Client: The target is a DUF3263 domain-containing protein from Actinomycetota.

Target sequence: MAQALQSTTTPPSTPLTEQEMAILDFEKCWWQAKVSKETEIRDRFGITIARYYQILNSLLDRPEALCHDPLLVKRLRRLREQRQRERSASRLTSR

Starting minibinder: SSPRDRMLRRRLDHVMQLFFDNGVPLSNADVRALEARLGDAEEAFRFAAPLAKRLQREHEAREAAQ

Consultant: Every structure and outcome here is a prediction, with no binding measurements behind it.

Client: What happens with Ser27Tyr and Glu35Leu in the binder?

Consultant: Loop residue Ser27 grazes target Gln54, while Glu35 in helix 2 rests against target Thr48 and hydrogen-bonds to it. The pair is a large predicted loss, with no reliable bound arrangement. Leucine cannot make that side-chain bond, though the bulky tyrosine may also contribute.

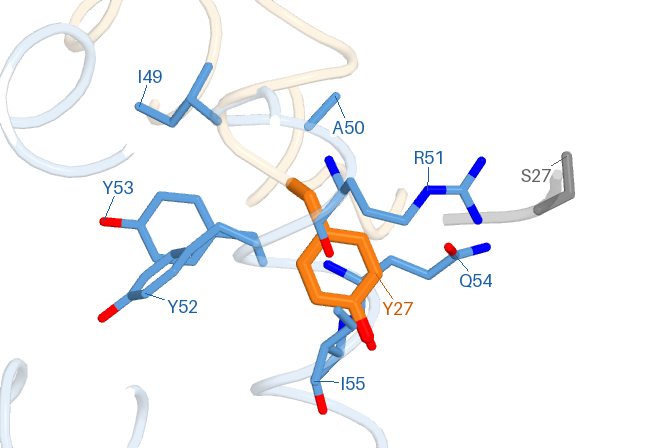
Ser27Tyr overlaid on the starting pose, with the old side chain gray, the new one orange and target residues, including Gln54, blue. Dashes in these pictures mark polar contacts in a single prediction; the text follows the consensus of the predictions, so the two can differ.

Client: And Phe20Val alone?

Consultant: Phe20 in helix 1 nestles among target Tyr53, Leu56, Asn57, Leu60 and Leu76. The mutation is predicted to be strongly deleterious, and no dependable complex emerges. In this setting, valine probably covers too little of that largely hydrophobic patch.

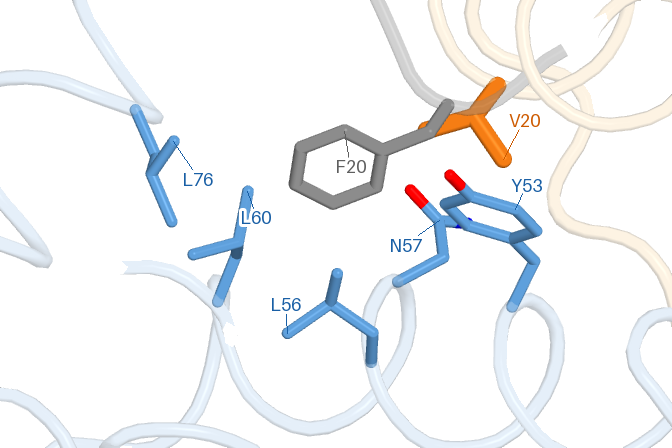
Phe20Val overlaid on the starting pose beside target Tyr53, Leu56, Leu60 and Leu76.

Client: What about Met16Leu with Asn22Asp?

Consultant: Both lie in helix 1, where Met16 contacts target Ile49, Ala50 and Tyr53, and Asn22 hydrogen-bonds to target Arg87. The variant underperforms in silico, and its placement is uncertain. Branched leucine may fit less well than flexible methionine, but either mutation could be responsible.

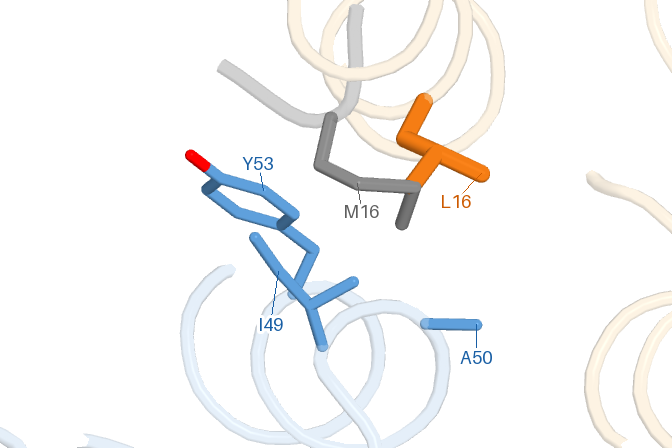
Met16Leu beside target Ile49, Ala50 and Tyr53.

Client: How do Val24Thr and Glu60Arg fare?

Consultant: Loop residue Val24 skims target Asn57, and Glu60 in helix 3 forms a salt bridge with target Arg87. This step is predicted to be neutral, so the starting design remains the baseline. Thr24 keeps the light contact, while Arg60 loses the bridge and just reaches target Ser94. That bridge therefore seems dispensable.

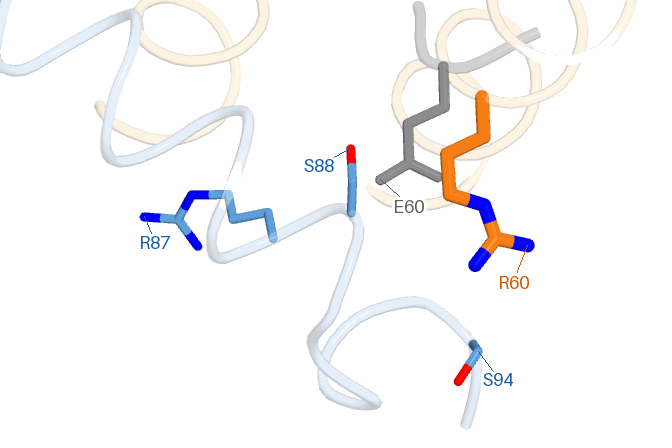
Glu60Arg with target Arg87, Ser88 and Ser94.

Client: What does Leu18Gln do?

Consultant: Leu18 in helix 1 has no lasting contact with the target. The mutation is predicted to be beneficial and joins the baseline. Gln18 has no stable partner there either, although binder Glu35 gains a salt bridge to target Arg51. A polar side chain may suit the position better, but the contacts offer no direct explanation.

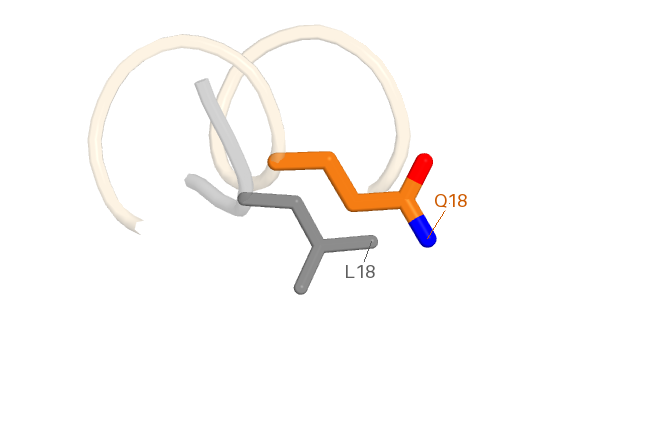
Leu18Gln, with no target residue near enough to draw.

Client: From there, what about Glu35Phe?

Consultant: Glu35 now bridges to target Arg51, besides touching and hydrogen-bonding to target Thr48. Replacing it is computed to be highly unfavorable, leaving no trustworthy pose. Phenylalanine supplies neither the charge nor the hydrogen bond, suggesting, in line with the earlier leucine variant, that this site prefers a polar partner.

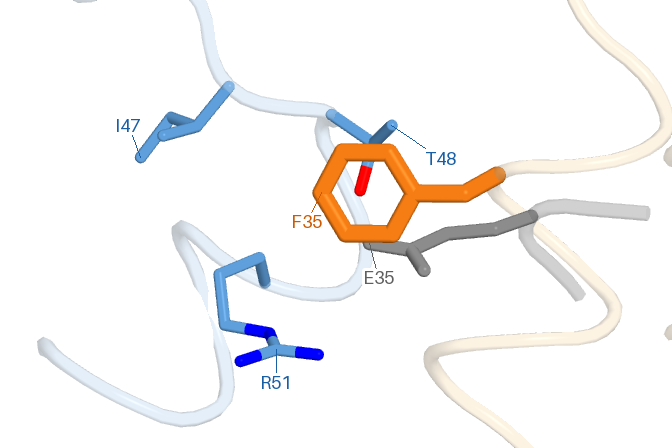
Glu35Phe overlaid on the baseline pose near target Thr48 and Arg51.

Client: And Gln17Tyr together with Phe20Val?

Consultant: Gln17 in helix 1 hydrogen-bonds to target Tyr53, part of the patch that binder Phe20 covers. The result is a large predicted loss, without a convincing docking position. Losing the phenylalanine ring could be enough to explain it, so the effect of Tyr17 is unclear.

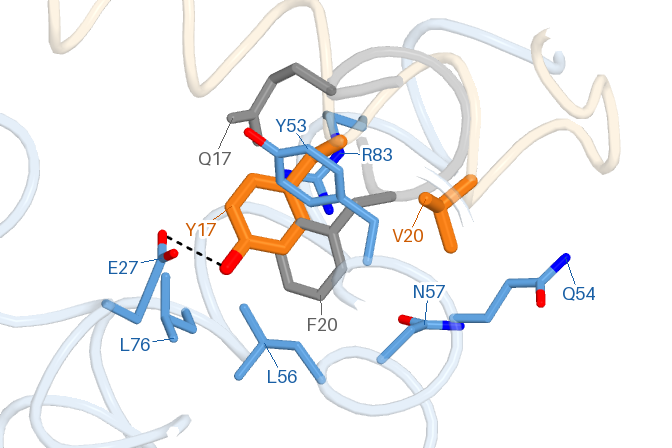
Gln17Tyr and Phe20Val with target residues including Tyr53, Leu56 and Asn57.

Client: What comes of Asp21Leu with Leu34Ile?

Consultant: Asp21 in helix 1 lies against target Arg83 and forms a salt bridge with it; Leu34 in helix 2 contacts target Ala50. The pair greatly outperforms the baseline in silico, and both mutations carry forward.

Leu21 still leans on Arg83, and Ile34 on Ala50. Binder Gln18 gains a hydrogen bond to Arg83, and binder Phe20 a backbone hydrogen bond to target Arg80, while the bond from binder Gln17 to target Tyr53 disappears. Leucine may suit the nonpolar stem of arginine while leaving its tip free for Gln18, though neither mutation is tested alone.

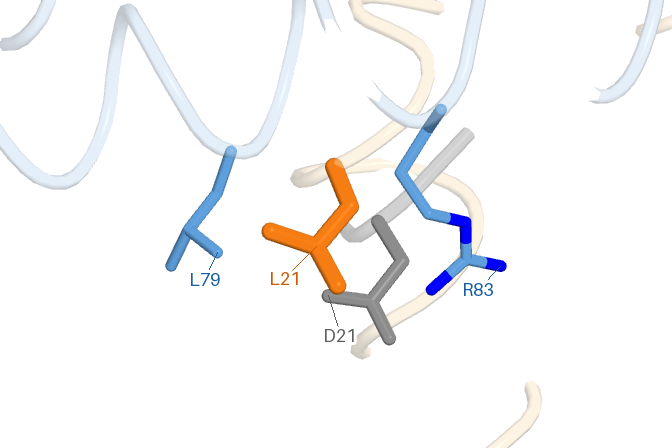
Asp21Leu beside target Leu79 and Arg83.

Client: How about Gly23Asp and Gln56Trp?

Consultant: Gly23 in the loop lightly touches target Asn57 and Arg80, and Gln56 in helix 3 rests on target Arg87. This step is predicted to be harmful and is dropped. Asp23 forms a salt bridge with Arg80 but also approaches target Asp61, while Trp56 makes no sustained contact. Charge repulsion, reduced loop flexibility or lost packing could outweigh the new bridge.

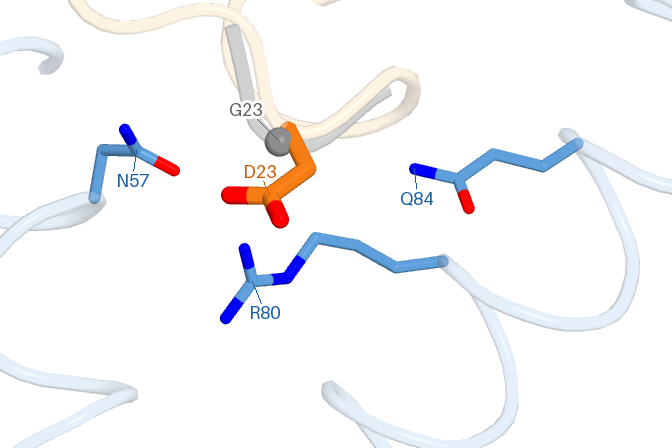
Gly23Asp with target Asn57, Arg80 and Gln84.

Client: What about Phe19Leu combined with Phe20Val?

Consultant: Phe19 in helix 1 has no persistent target contact. Phe20 still covers its hydrophobic patch and makes the backbone bond to target Arg80. The combination is a predicted gain and becomes the baseline.

Val20 keeps that bond and its packing against target Tyr53, Leu56 and Asn57, but gives up Leu60 and Leu76. Leu19 brushes Asn57. Elsewhere, binder Asp13 settles against Tyr53, binder Asn22 hydrogen-bonds to target Arg83, and binder Val24 gains a backbone bond to Asn57, while helix 3 loses contacts with target Arg87.

Shrinking both neighbors may let helix 1 seat differently. However, Leu21 and Ile34 are also absent from the earlier Val20 variants, so Leu19 cannot take sole credit.

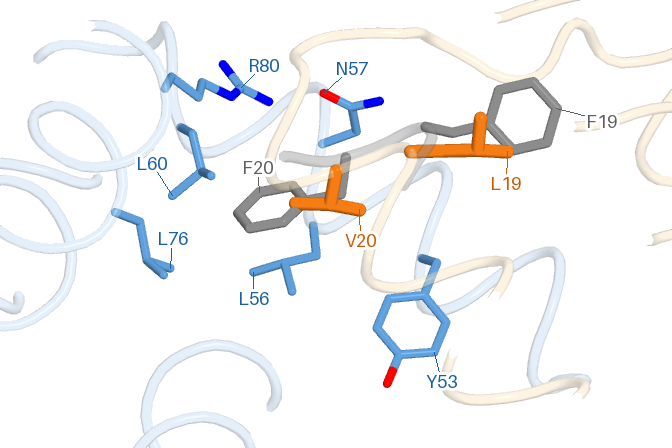
Phe19Leu and Phe20Val with target residues including Tyr53, Leu56, Asn57 and Arg80.

Client: And Val20Glu with Val31Asn?

Consultant: Val20 sits against target Tyr53, Leu56 and Asn57, and Val31 in helix 2 against target Ala50, Arg51 and Gln54. The pair is predicted to be severely deleterious, with no credible bound structure. Burying polar groups at these packing sites probably strips away their water without enough compensation.

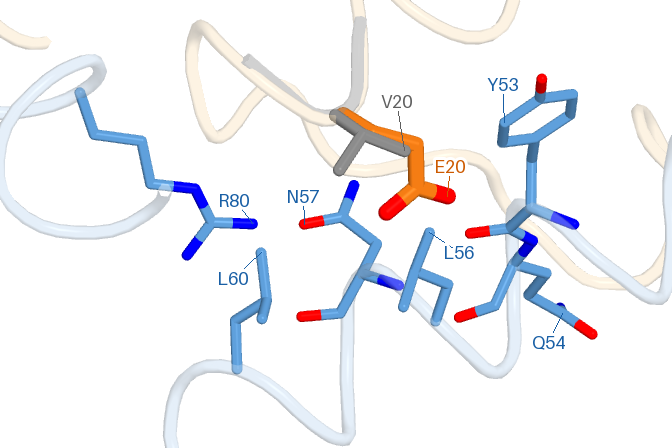
Val20Glu overlaid on the baseline pose near target Tyr53, Leu56 and Asn57.

Client: What does Asn28Phe change?

Consultant: Asn28 in helix 2 hydrogen-bonds to target Arg51 and Gln54. The mutation is predicted to be harmless, though the baseline keeps asparagine. Phe28 only grazes Gln54, so those bonds appear to be nonessential.

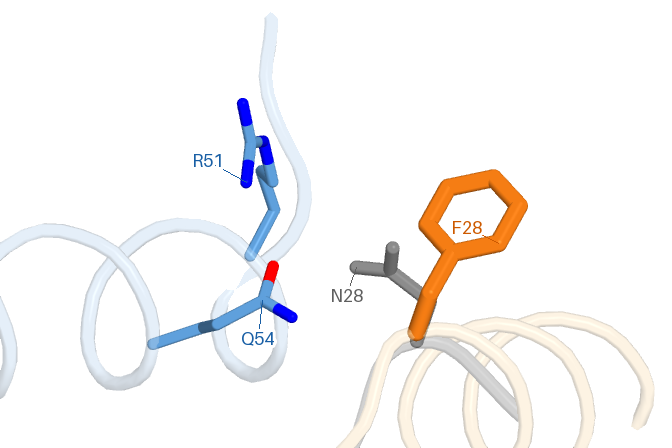
Asn28Phe beside target Arg51 and Gln54.

Client: How do Leu26Tyr and Ile34Tyr compare?

Consultant: Loop residue Leu26 meets target Gln54 through packing and a backbone hydrogen bond, while Ile34 sits on target Ala50. This variant underperforms badly in silico and cannot be placed with confidence. One or both rings may be too large for the available space.

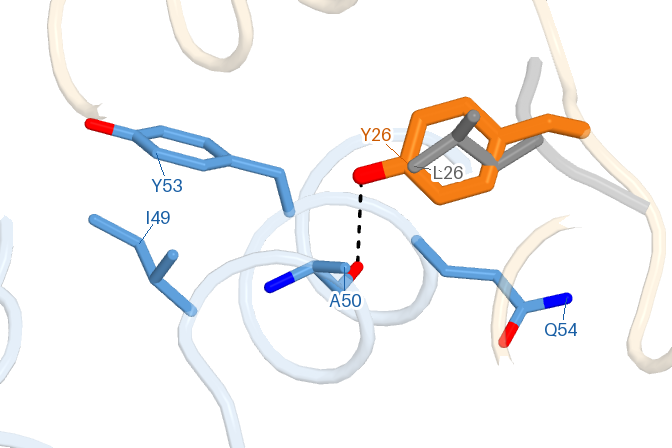
Leu26Tyr with target Ile49, Ala50, Tyr53 and Gln54.

Client: What about Leu21Pro and Leu26Gly?

Consultant: These leucines lie against target Arg83 and Gln54, respectively. The step is computed to be very unfavorable, and no clear binding mode emerges. Proline may distort helix 1, while glycine removes a packing side chain and may loosen the loop.

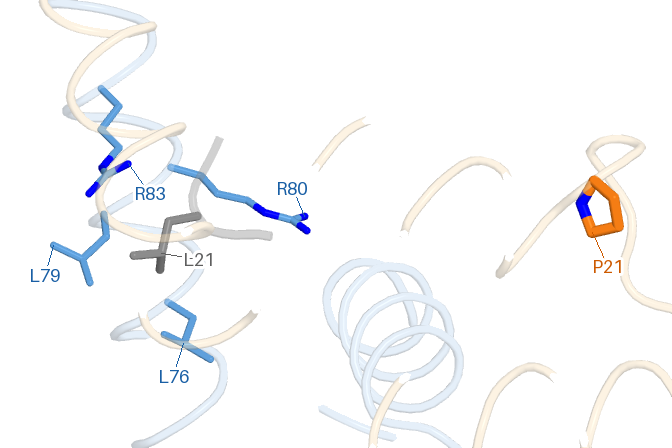
Leu21Pro overlaid on the baseline pose near target Leu79, Arg80 and Arg83.

Client: And Gln17Ser with Val24Met?

Consultant: Gln17 rests on target Tyr53, and Val24 has its backbone bond to target Asn57. Together the mutations give a predicted loss. Ser17 still contacts Tyr53, but Met24 merely skims Asn57, without the bond. In helix 3, binder Glu63 gains a hydrogen bond to target Gln84, and binder Ala64 leaves target Arg91. The longer methionine may shift the loop, though serine could share the blame.

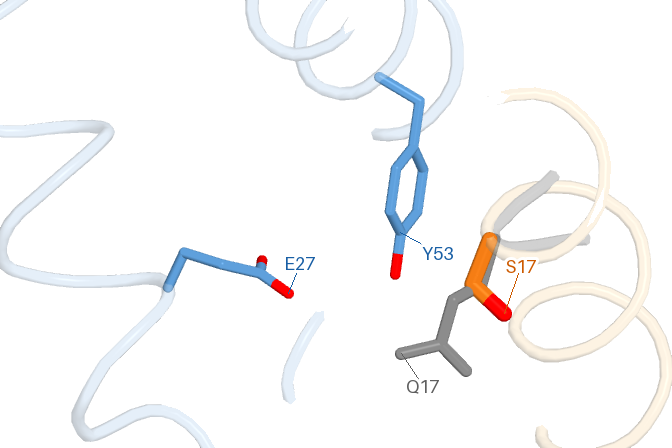
Gln17Ser with target Glu27 and Tyr53.

Client: What happens with Leu19Asn and Gln56Leu?

Consultant: Leu19 and Gln56 make only glancing contact with target Asn57 and Arg87, respectively. The pair is predicted to be neutral and is not retained. Asn19 keeps the faint contact, and Leu56 has no steady partner. Binder Glu63 gains a salt bridge to target Arg91, while binder Leu26 loses its packing against target Gln54. Both mutated positions seem peripheral in this baseline.

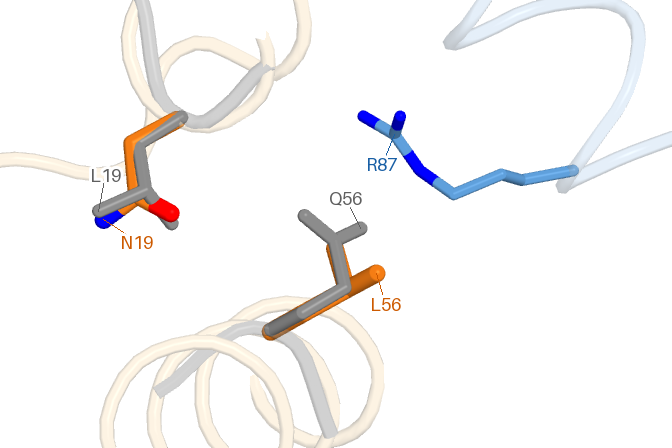
Leu19Asn and Gln56Leu, with target Arg87.

Client: Which design is best overall?

Consultant: The one carrying Leu18Gln, Phe19Leu, Phe20Val, Asp21Leu and Leu34Ile. It far outperforms the start in silico, with a confidently predicted interface.

Its sequence: SSPRDRMLRRRLDHVMQQLVLNGVPLSNADVRAIEARLGDAEEAFRFAAPLAKRLQREHEAREAAQ

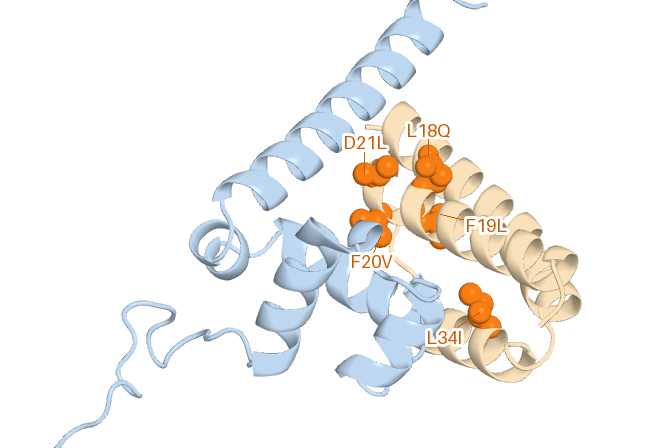
The final complex, with the target pale blue, the binder pale orange and side chains that differ from the start as orange spheres.

Client: What does this target want from a binder?

Consultant: The predictions favor nonpolar packing from helices 1 and 2 and the loop between them. Binder Met16, Val31 and Ile34 gather around target Ala50, Leu26 meets target Gln54, and Leu21 lies on target Arg83. Position 20 needs a hydrophobic side chain against target Tyr53 and Leu56, with valine favored only in the setting that includes Leu19, Leu21 and Ile34.

Around that core, they favor glutamine at binder position 18, Glu35 beside target Thr48, and backbone hydrogen bonds to target Gln54, Asn57 and Arg80. Binder positions 28 and 60 appear tolerant, and a new salt bridge is no guarantee of a predicted gain.

They disfavor hydrophobic replacements for Glu35. On the less certain evidence of paired mutations, they also argue against polar residues at 20 and 31, bulky rings at 26 and 34, proline at 21, glycine at 26, and negative charge near target Asp61.